# Nanobody side chains at a mixed helix and strand surface of a STAS domain

A surface that sets greasy side chains beside charged ones poses a double problem: a binder must cover the nonpolar part closely without stranding polar groups away from water. The target here, a STAS domain-containing protein from Streptosporangiales, offers such a site, with tryptophan, methionine, phenylalanine and leucine bordered by arginine and glutamate. The binder is a 123-residue nanobody. All structures and binding outcomes described here are computed, and none has been measured.

Target sequence: MYDRRPPRSRMTFETDDRARVTLVSHPFGLRITGEIDRGNRHLLAGALTWALLAGSHDIRLDLSGLTFIDVAGMRLIVTAAARLSSDREVILDPISPAVRRVLSLTGWDQAPGLRVCS

Starting nanobody sequence: QVQLVESGGGLVQAGGSLRLSCAASGRTSSIKTMAWFRQAPGKEREFVAAVLGRPIRPYADSVKGRFTISRDNAKNTVFLQMNSLKPEDTAVYYCAAGNKVGWPDDPDNYPYWGQGTQVTVSS

Predicted structure:
């Protein structure tokens, strides 16, 4: 019996002119592209909340297309990772230079429940 | 126990607009998500749009940019504003509601369904 949840190619959450957040089913998680700042961080927060509640697997974030994120935006990701049960992680894979810069400045690459892949 | 009643369907020319409404009654305090699905003759029911308790409003790719879902903050009514309508949008539109967070396009996440309202888009 091959009755698995069928792959969902993509679904888009709300976006604005500067960012797009996409649901990804395989692997379970989100793809985030563009720029995240004070004006649209609520979209990222909503998507992370959905991922926390909707699945039981690790949450993989494809951040390769994320060209800007501020410290407050990165804090949303770190906070989501800290809220997971001990058998789940938030996995940043791949990351962009903007994400690497913020992780270097904050030291959050070692945060609980977070795993960073390059 | 929740009852959902759709309204606002009808006949419209291509390029036109319609606004669908869905009123929920009964034990509505448990509703976490509300969604619109549609079914054209001879086709499977397909996801259109949902409101997931927060500012999260996923849309099917076929309607992105043309349709807007919204929910009254009193939580009893959801709307679907449909602009730039095309003949392929012709379908029965169903309102659905669920009490748990899950994949918005999975019908199994929605225990409550309306009877549907017909939307017909003429060329």

Residues are numbered sequentially along each chain, without an antibody numbering scheme. In the starting model, the nanobody's CDR2 lies against target Met11 and Phe13 on a strand and Gly46 on a helix. CDR3 reaches target Leu23, the helical residues Trp50, Leu53 and Ala54, and Arg5 and Arg8 near the amino terminus. Every substitution is in the nanobody, and each mutant is compared with the reference, meaning the best design up to that point.

## CDR3 and the surface around target Met11 and Leu23

Tyr59Phe with Pro104Gly is predicted to destabilize the complex. In the reference, Tyr59 of CDR2 only grazes target Thr12 and Glu14, while Pro104 of CDR3 rests against target Met11 and Leu23. The mutant cannot be placed reliably. Glycine removes both a nonpolar ring and a backbone restraint, a plausible cost, but the missing tyrosine hydroxyl may also contribute.

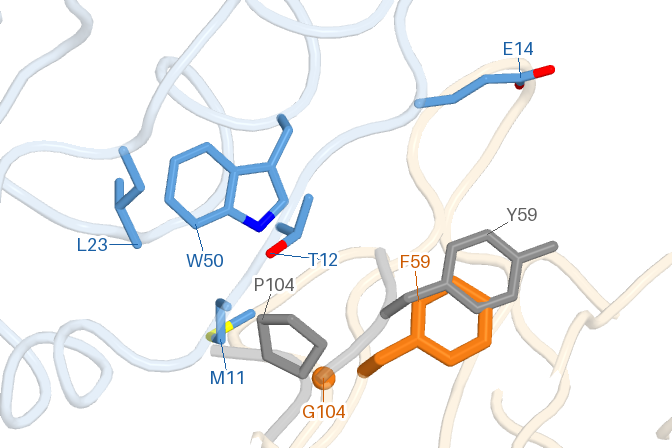
Tyr59Phe and Pro104Gly near target Met11, Thr12, Glu14 and Leu23, with old side chains gray, new ones orange and target residues blue. Dashes in these pictures mark polar contacts in a single prediction; a bond that most other predictions lack is treated as absent in the text.

Trp103Gln gives a predicted loss. The CDR3 indole spans target Arg8, Leu23, Ser25, Phe28 and Trp50, and with glutamine no dependable binding geometry emerges. A flexible amide probably cannot replace that broad packing when nothing else in the nanobody compensates.

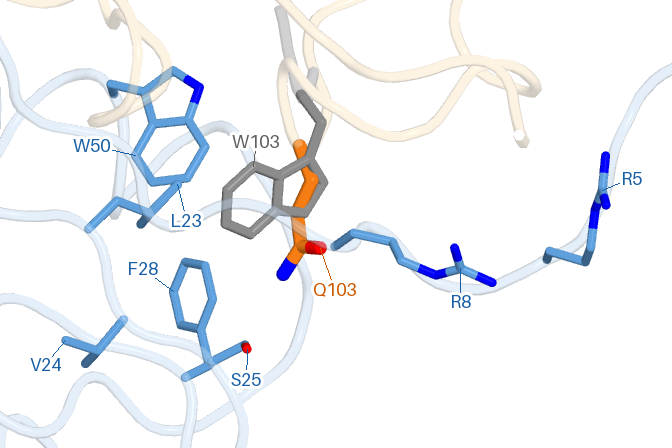
Trp103Gln with target Arg8, Leu23, Ser25, Phe28 and Trp50.

Asp105Ser leaves predicted stability essentially unchanged, and the reference is retained. Asp105 in CDR3 forms a salt bridge with target Arg8 and lies against Met11, whereas serine only brushes Met11. Nanobody Pro58 also loses contact with target Phe13, and Trp103 with target Phe28. The ion pair seems to be worth little here, perhaps because water competes for it.

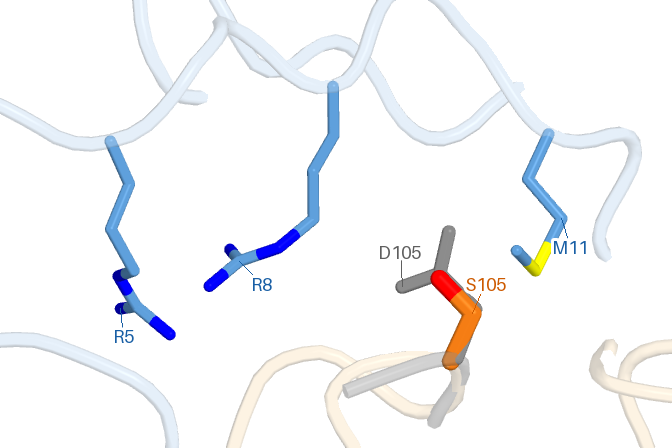
Asp105Ser with target Arg5, Arg8 and Met11.

Combining Pro55Gly and Gly102Asn produces a predicted loss. Pro55 in CDR2 has only marginal contact with target His42, but the backbone of Gly102 in CDR3 hydrogen-bonds to target Trp50. The mutant's position is uncertain. Asparagine may crowd that close approach, or glycine may loosen CDR2, and the pair does not distinguish these possibilities.

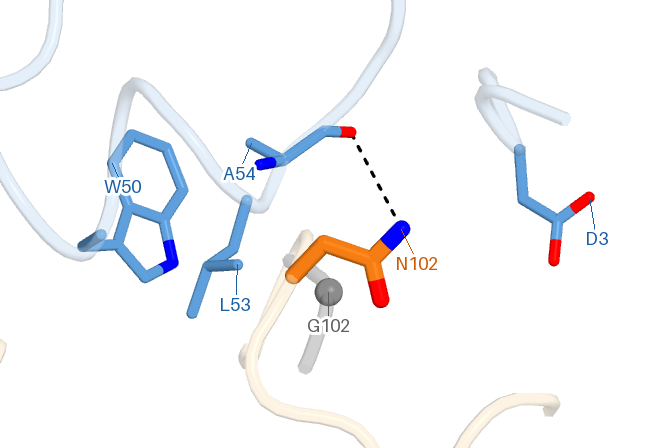
Gly102Asn with target Trp50, Leu53 and Ala54.

Trp103Tyr is predicted to stabilize the complex, and this mutant becomes the reference. Tyrosine keeps the contacts with target Ser25, Phe28 and Trp50, exchanges Arg8 and Leu23 for Arg10 and Val24, and hydrogen-bonds to the Val24 backbone. Elsewhere, nanobody Leu52 meets target Trp50 and framework Asp61 gains a hydrogen bond to target Thr12, while Asp105 stops packing against target Arg8. The smaller ring, with its hydroxyl satisfied, may let the nanobody settle more closely.

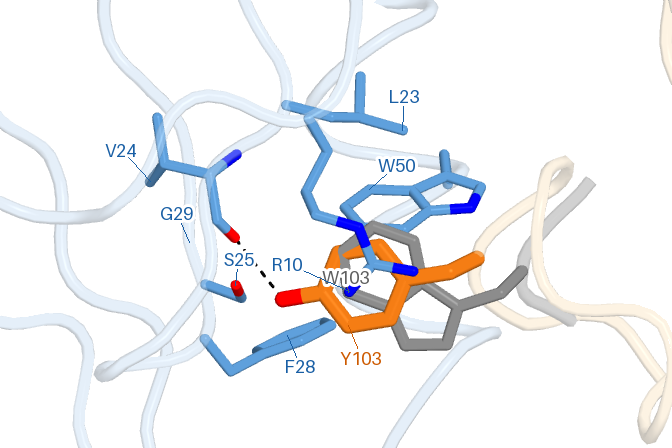
Trp103Tyr with target Arg10, Val24, Ser25, Phe28 and Trp50.

## CDR3 along the target helix

A large predicted loss follows from Val101Thr with Asp105Glu. Val101 covers target Leu53 and Ala54, and Asp105 now pairs with target Arg10 while touching Met11. No reliable arrangement is found for the mutant. Threonine brings a hydroxyl to a nonpolar patch and glutamate extends the charge's reach, so either could upset the fit.

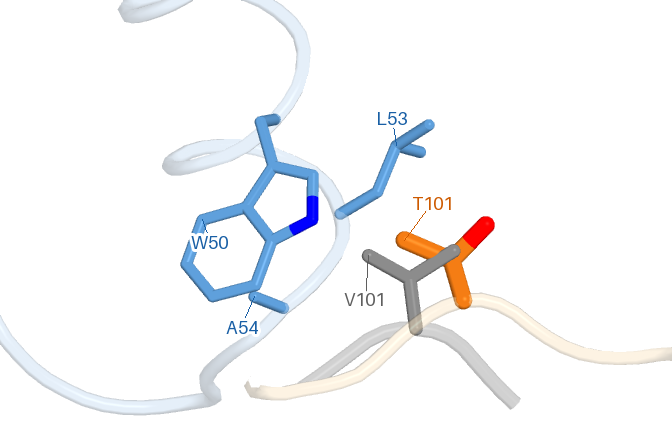
Val101Thr with target Trp50, Leu53 and Ala54.

Gly102His together with Asp105Ala is predicted to destabilize the complex strongly. The reference holds target Trp50 through the Gly102 backbone and target Arg10 through the Asp105 carboxylate, but the mutant has no well-defined placement. Because serine was tolerated at 105 in an earlier background, crowding by histidine is the likelier cause, though it is not tested alone.

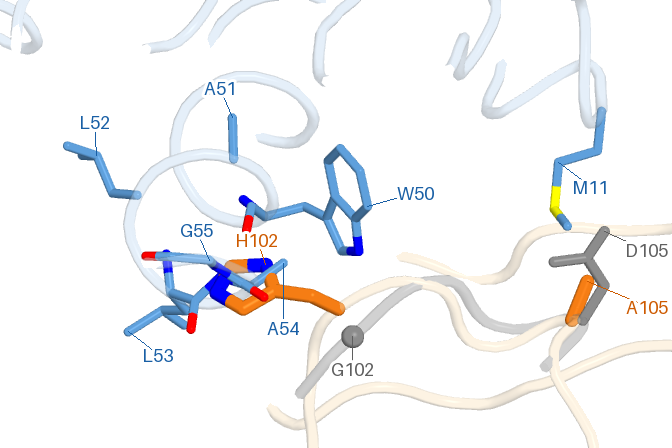
Gly102His and Asp105Ala, laid onto the earlier design's pose, with target Met11, Trp50, Leu53 and Ala54.

## CDR2 and CDR3 around target Met11 and Trp50

Pro58Ile with Tyr103Thr yields a large predicted gain, and both are carried into the new reference. Pro58 in CDR2 touched target Met11 and Phe13, and isoleucine adds Thr12, Leu23 and Trp50. Thr103 gives up the tyrosine's packing and hydrogen bond, only skimming target Met11, Phe28 and Ala54. Nanobody Ala50 now meets target Trp50, and Arg57 lies against target Glu14 with a hydrogen bond between their backbones, although Val101 leaves target Ala54.

The burden of packing appears to move from CDR3 toward CDR2, which could explain why a small polar residue is now acceptable at 103. Neither substitution can be credited alone.

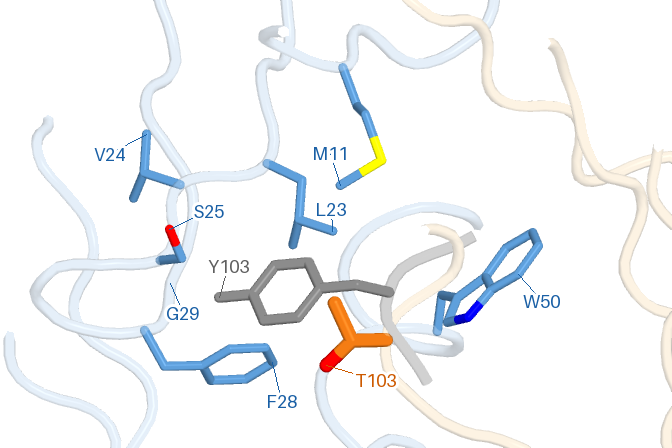
Tyr103Thr with target Met11, Val24, Ser25, Phe28 and Trp50.

Pro104Ile is predicted to destabilize the complex severely. Pro104 now fits against target Met11, Leu23 and Trp50, and the isoleucine mutant cannot be docked with confidence. Since both residues are nonpolar, the compact ring or its restraint on the loop probably matters more than hydrophobicity.

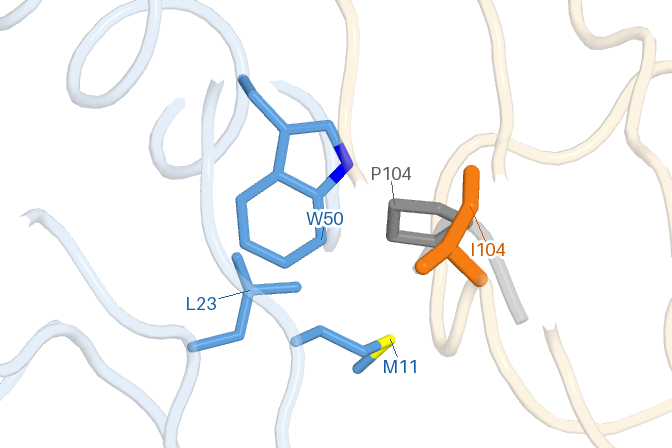
Pro104Ile with target Met11, Leu23 and Trp50.

For Ile58Leu, the result is a predicted loss. Leucine preserves the contacts with target Met11, Phe13, Leu23 and Trp50 but loses Thr12. The side chains are isomers, which suggests that branching next to the backbone suits this position, through fit or through a preference for an extended conformation.

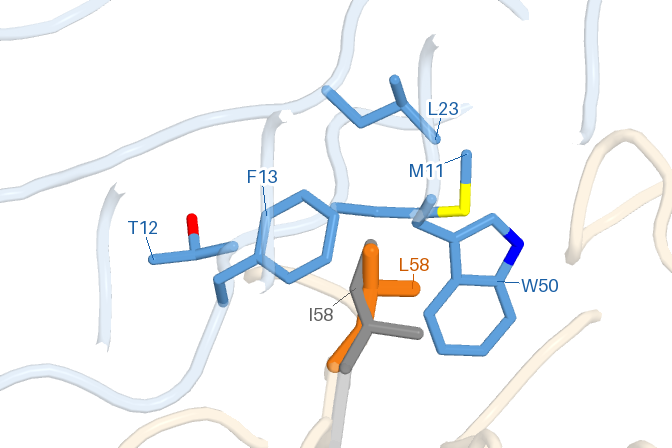
Ile58Leu with target Met11, Thr12, Phe13, Leu23 and Trp50.

The pair Tyr59Glu and Asp105Phe incurs a large predicted loss. Tyr59 shares a backbone hydrogen bond with target Thr12 and leans on Glu14, while Asp105 touches target Met11. The mutant's binding mode is unresolved. Glutamate could be repelled by target Glu14, and phenylalanine could be too bulky beside Met11.

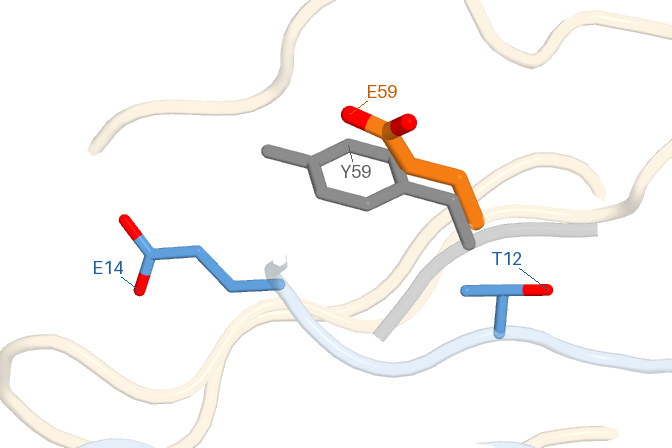
Tyr59Glu with target Thr12 and Glu14.

Leu52Phe with Val101Phe is predicted to be strongly destabilizing. Position 52 in CDR2 still touches target Trp50, but position 101 keeps only target Leu53 and loses Trp50. Nanobody Ala50 also parts from that tryptophan. The larger rings may prop the surfaces apart, although their separate effects are unknown.

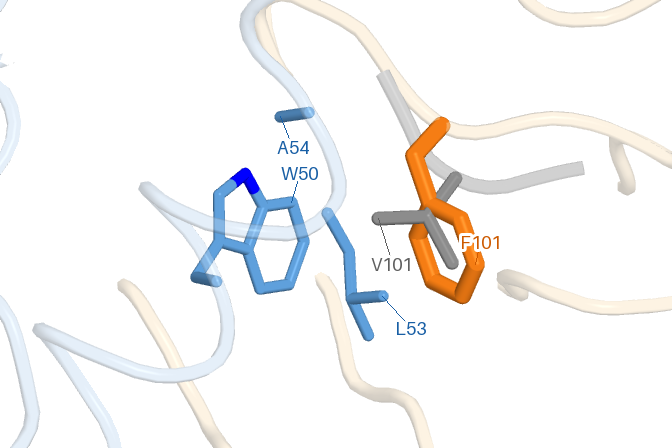
Val101Phe with target Trp50, Leu53 and Ala54.

## The CDR3 backbone beside target Trp50

Introducing Gly102Thr and Pro104Tyr leads to a large predicted loss. Gly102 supplies the backbone hydrogen bond to target Trp50, and Pro104 sits against target Met11, Leu23 and Trp50. The mutant lacks a trustworthy orientation. Both substitutions add bulk and alter backbone preferences where the loop closely approaches the target, so either could be responsible.

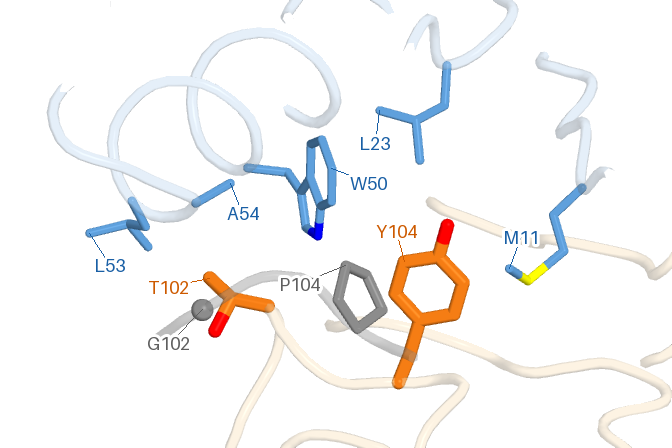
Pro104Tyr and Gly102Thr with target Met11, Leu23, Trp50, Leu53 and Ala54.

Pro104Val on its own is predicted to destabilize the complex greatly. The proline's contacts with target Met11, Leu23 and Trp50 give way to an uncertain placement. Valine is close to proline in size, so excess bulk is an unlikely general explanation, and the ring's shape or backbone restraint is more plausible.

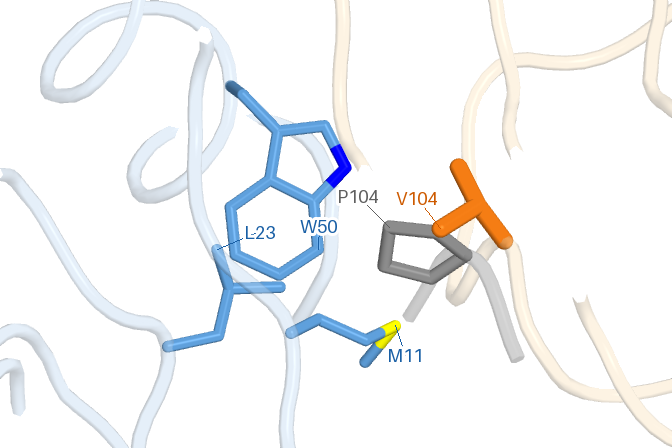
Pro104Val with target Met11, Leu23 and Trp50.

## CDR2 at the target strand, with its CDR3 neighbors

Arg57Trp with Gly102Leu brings a large predicted loss. Arg57 engages target Glu14 through a backbone hydrogen bond, packing and a salt bridge, and Gly102 bonds to target Trp50. No convincing complex is obtained. Tryptophan cannot form the ion pair and leucine may obstruct the approach to the helix, but the effects cannot be separated.

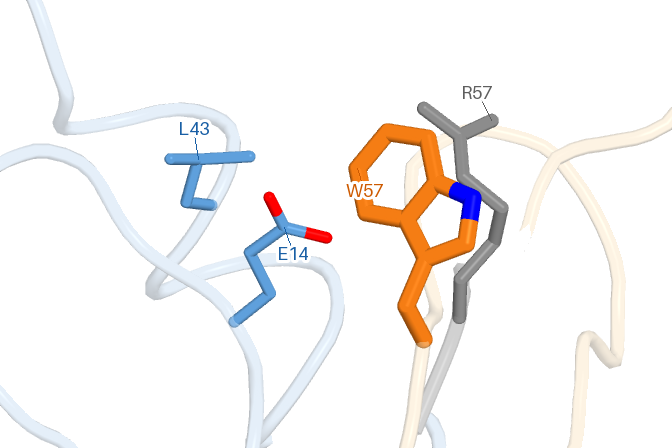
Arg57Trp with target Glu14 and Leu43.

Pro55Arg with Asn99Val is predicted to stabilize the complex, and both enter the reference. Neither Pro55 in CDR2 nor Asn99 in CDR3 had a persistent target contact. Val99 still has none, and Arg55 only just reaches target Glu14. The contacts do not explain the gain, though longer-range attraction or a change in loop conformation is possible.

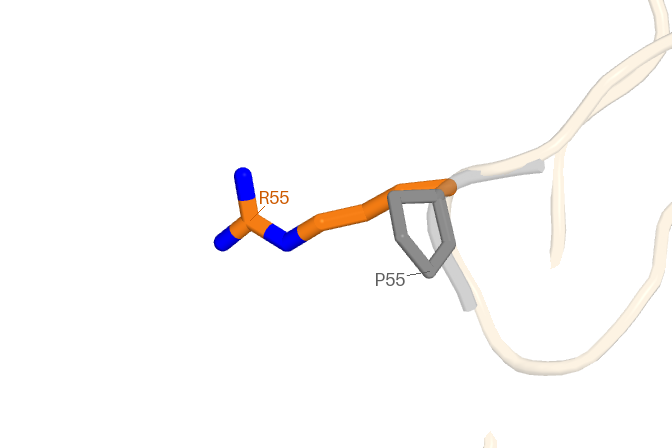
Pro55Arg, with no target residue close enough to be drawn.

Arg57Tyr causes a large predicted loss. Tyrosine retains the backbone hydrogen bond and packing with target Glu14 but cannot make the salt bridge, and nanobody Ala50 loses contact with target Trp50. With the other Glu14 interactions intact, this single substitution suggests that the positive charge matters.

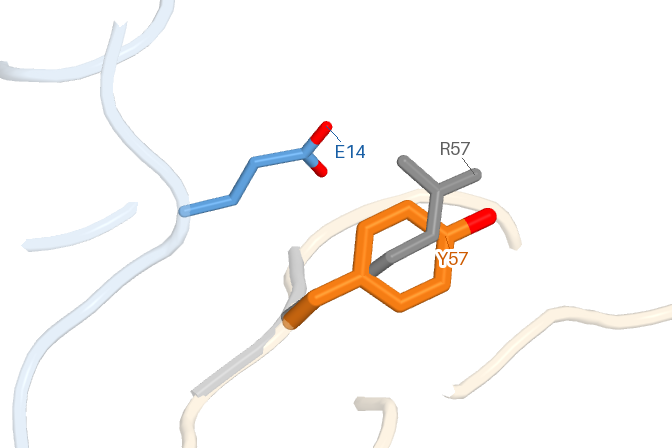
Arg57Tyr with target Glu14.

Leu52Met combined with Pro104Phe is predicted to destabilize the complex sharply. Methionine still touches target Trp50, while Phe104 keeps Trp50 but trades target Met11 and Leu23 for Phe13. Nanobody Ala50 loses target Trp50, and Ile56 loses both Thr49 and Trp50. The pattern suggests that CDR2 is displaced from the helix. Proline's removal is a likely cause given the single mutants at 104, but methionine may contribute.

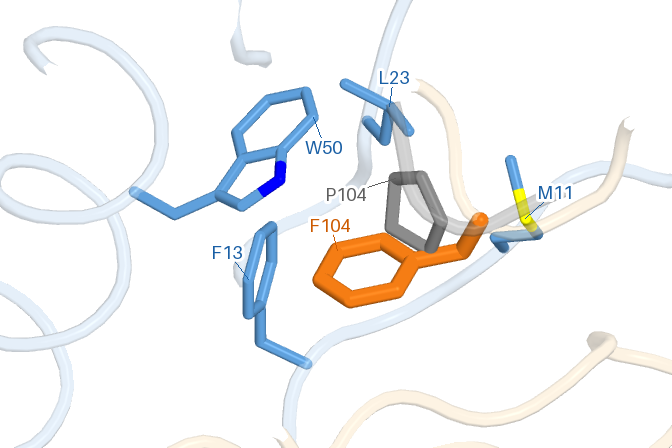
Pro104Phe with target Met11, Phe13, Leu23 and Trp50.

## What the target asks of a binder

The best design carries Pro55Arg, Pro58Ile, Asn99Val and Trp103Thr, the last reached by way of tyrosine. It represents a large predicted gain over the start, and its interface is modelled with confidence.

Final nanobody sequence: QVQLVESGGGLVQAGGSLRLSCAASGRTSSIKTMAWFRQAPGKEREFVAAVLGRRIRIYADSVKGRFTISRDNAKNTVFLQMNSLKPEDTAVYYCAAGVKVGTPDDPDNYPYWGQGTQVTVSS

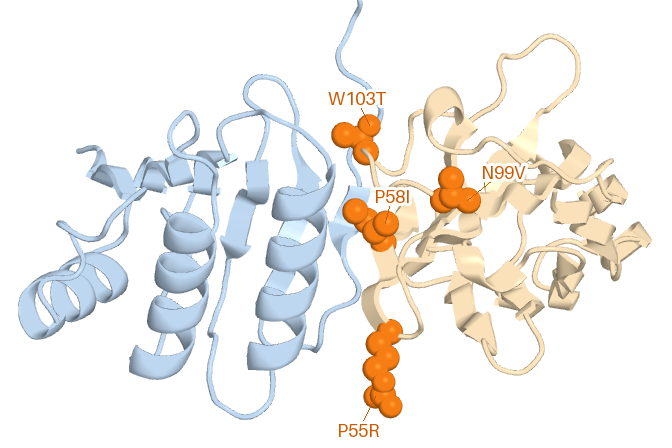
The whole final complex, with the target pale blue, the nanobody pale orange and side chains that differ from the start as orange spheres.

The predictions favor closely fitted aliphatic side chains over target Met11, Phe13, Leu23 and Trp50. Nanobody Ile58 touches all four and is preferred to leucine. Pro104 covers all but Phe13, and neither isoleucine nor valine can replace it. Nanobody Ala50, Leu52, Ile56 and Val101 complete the packing around target Trp50, and framework Phe47 meets target Met11. Glycine appears best at 102, where the backbone bonds to the tryptophan, though every replacement was paired with another substitution. An aromatic residue at 103 is favored early but is unnecessary in the Ile58 background.

Along the target strand, the models favor backbone hydrogen bonds from nanobody Arg57 to target Glu14 and from Tyr59 to target Thr12, with a positive side chain at 57. Framework Asp61, never varied, bonds to target Thr12 and forms salt bridges with target Arg10 and Arg20. Nanobody Asp105 pairs with target Arg8, an interaction that seemed dispensable in the starting design.

The changes to avoid, on these predictions, are replacing Pro104, exchanging Arg57 for an aromatic residue and, less certainly, adding bulk at nanobody positions 52, 101 and 102 beside the target helix.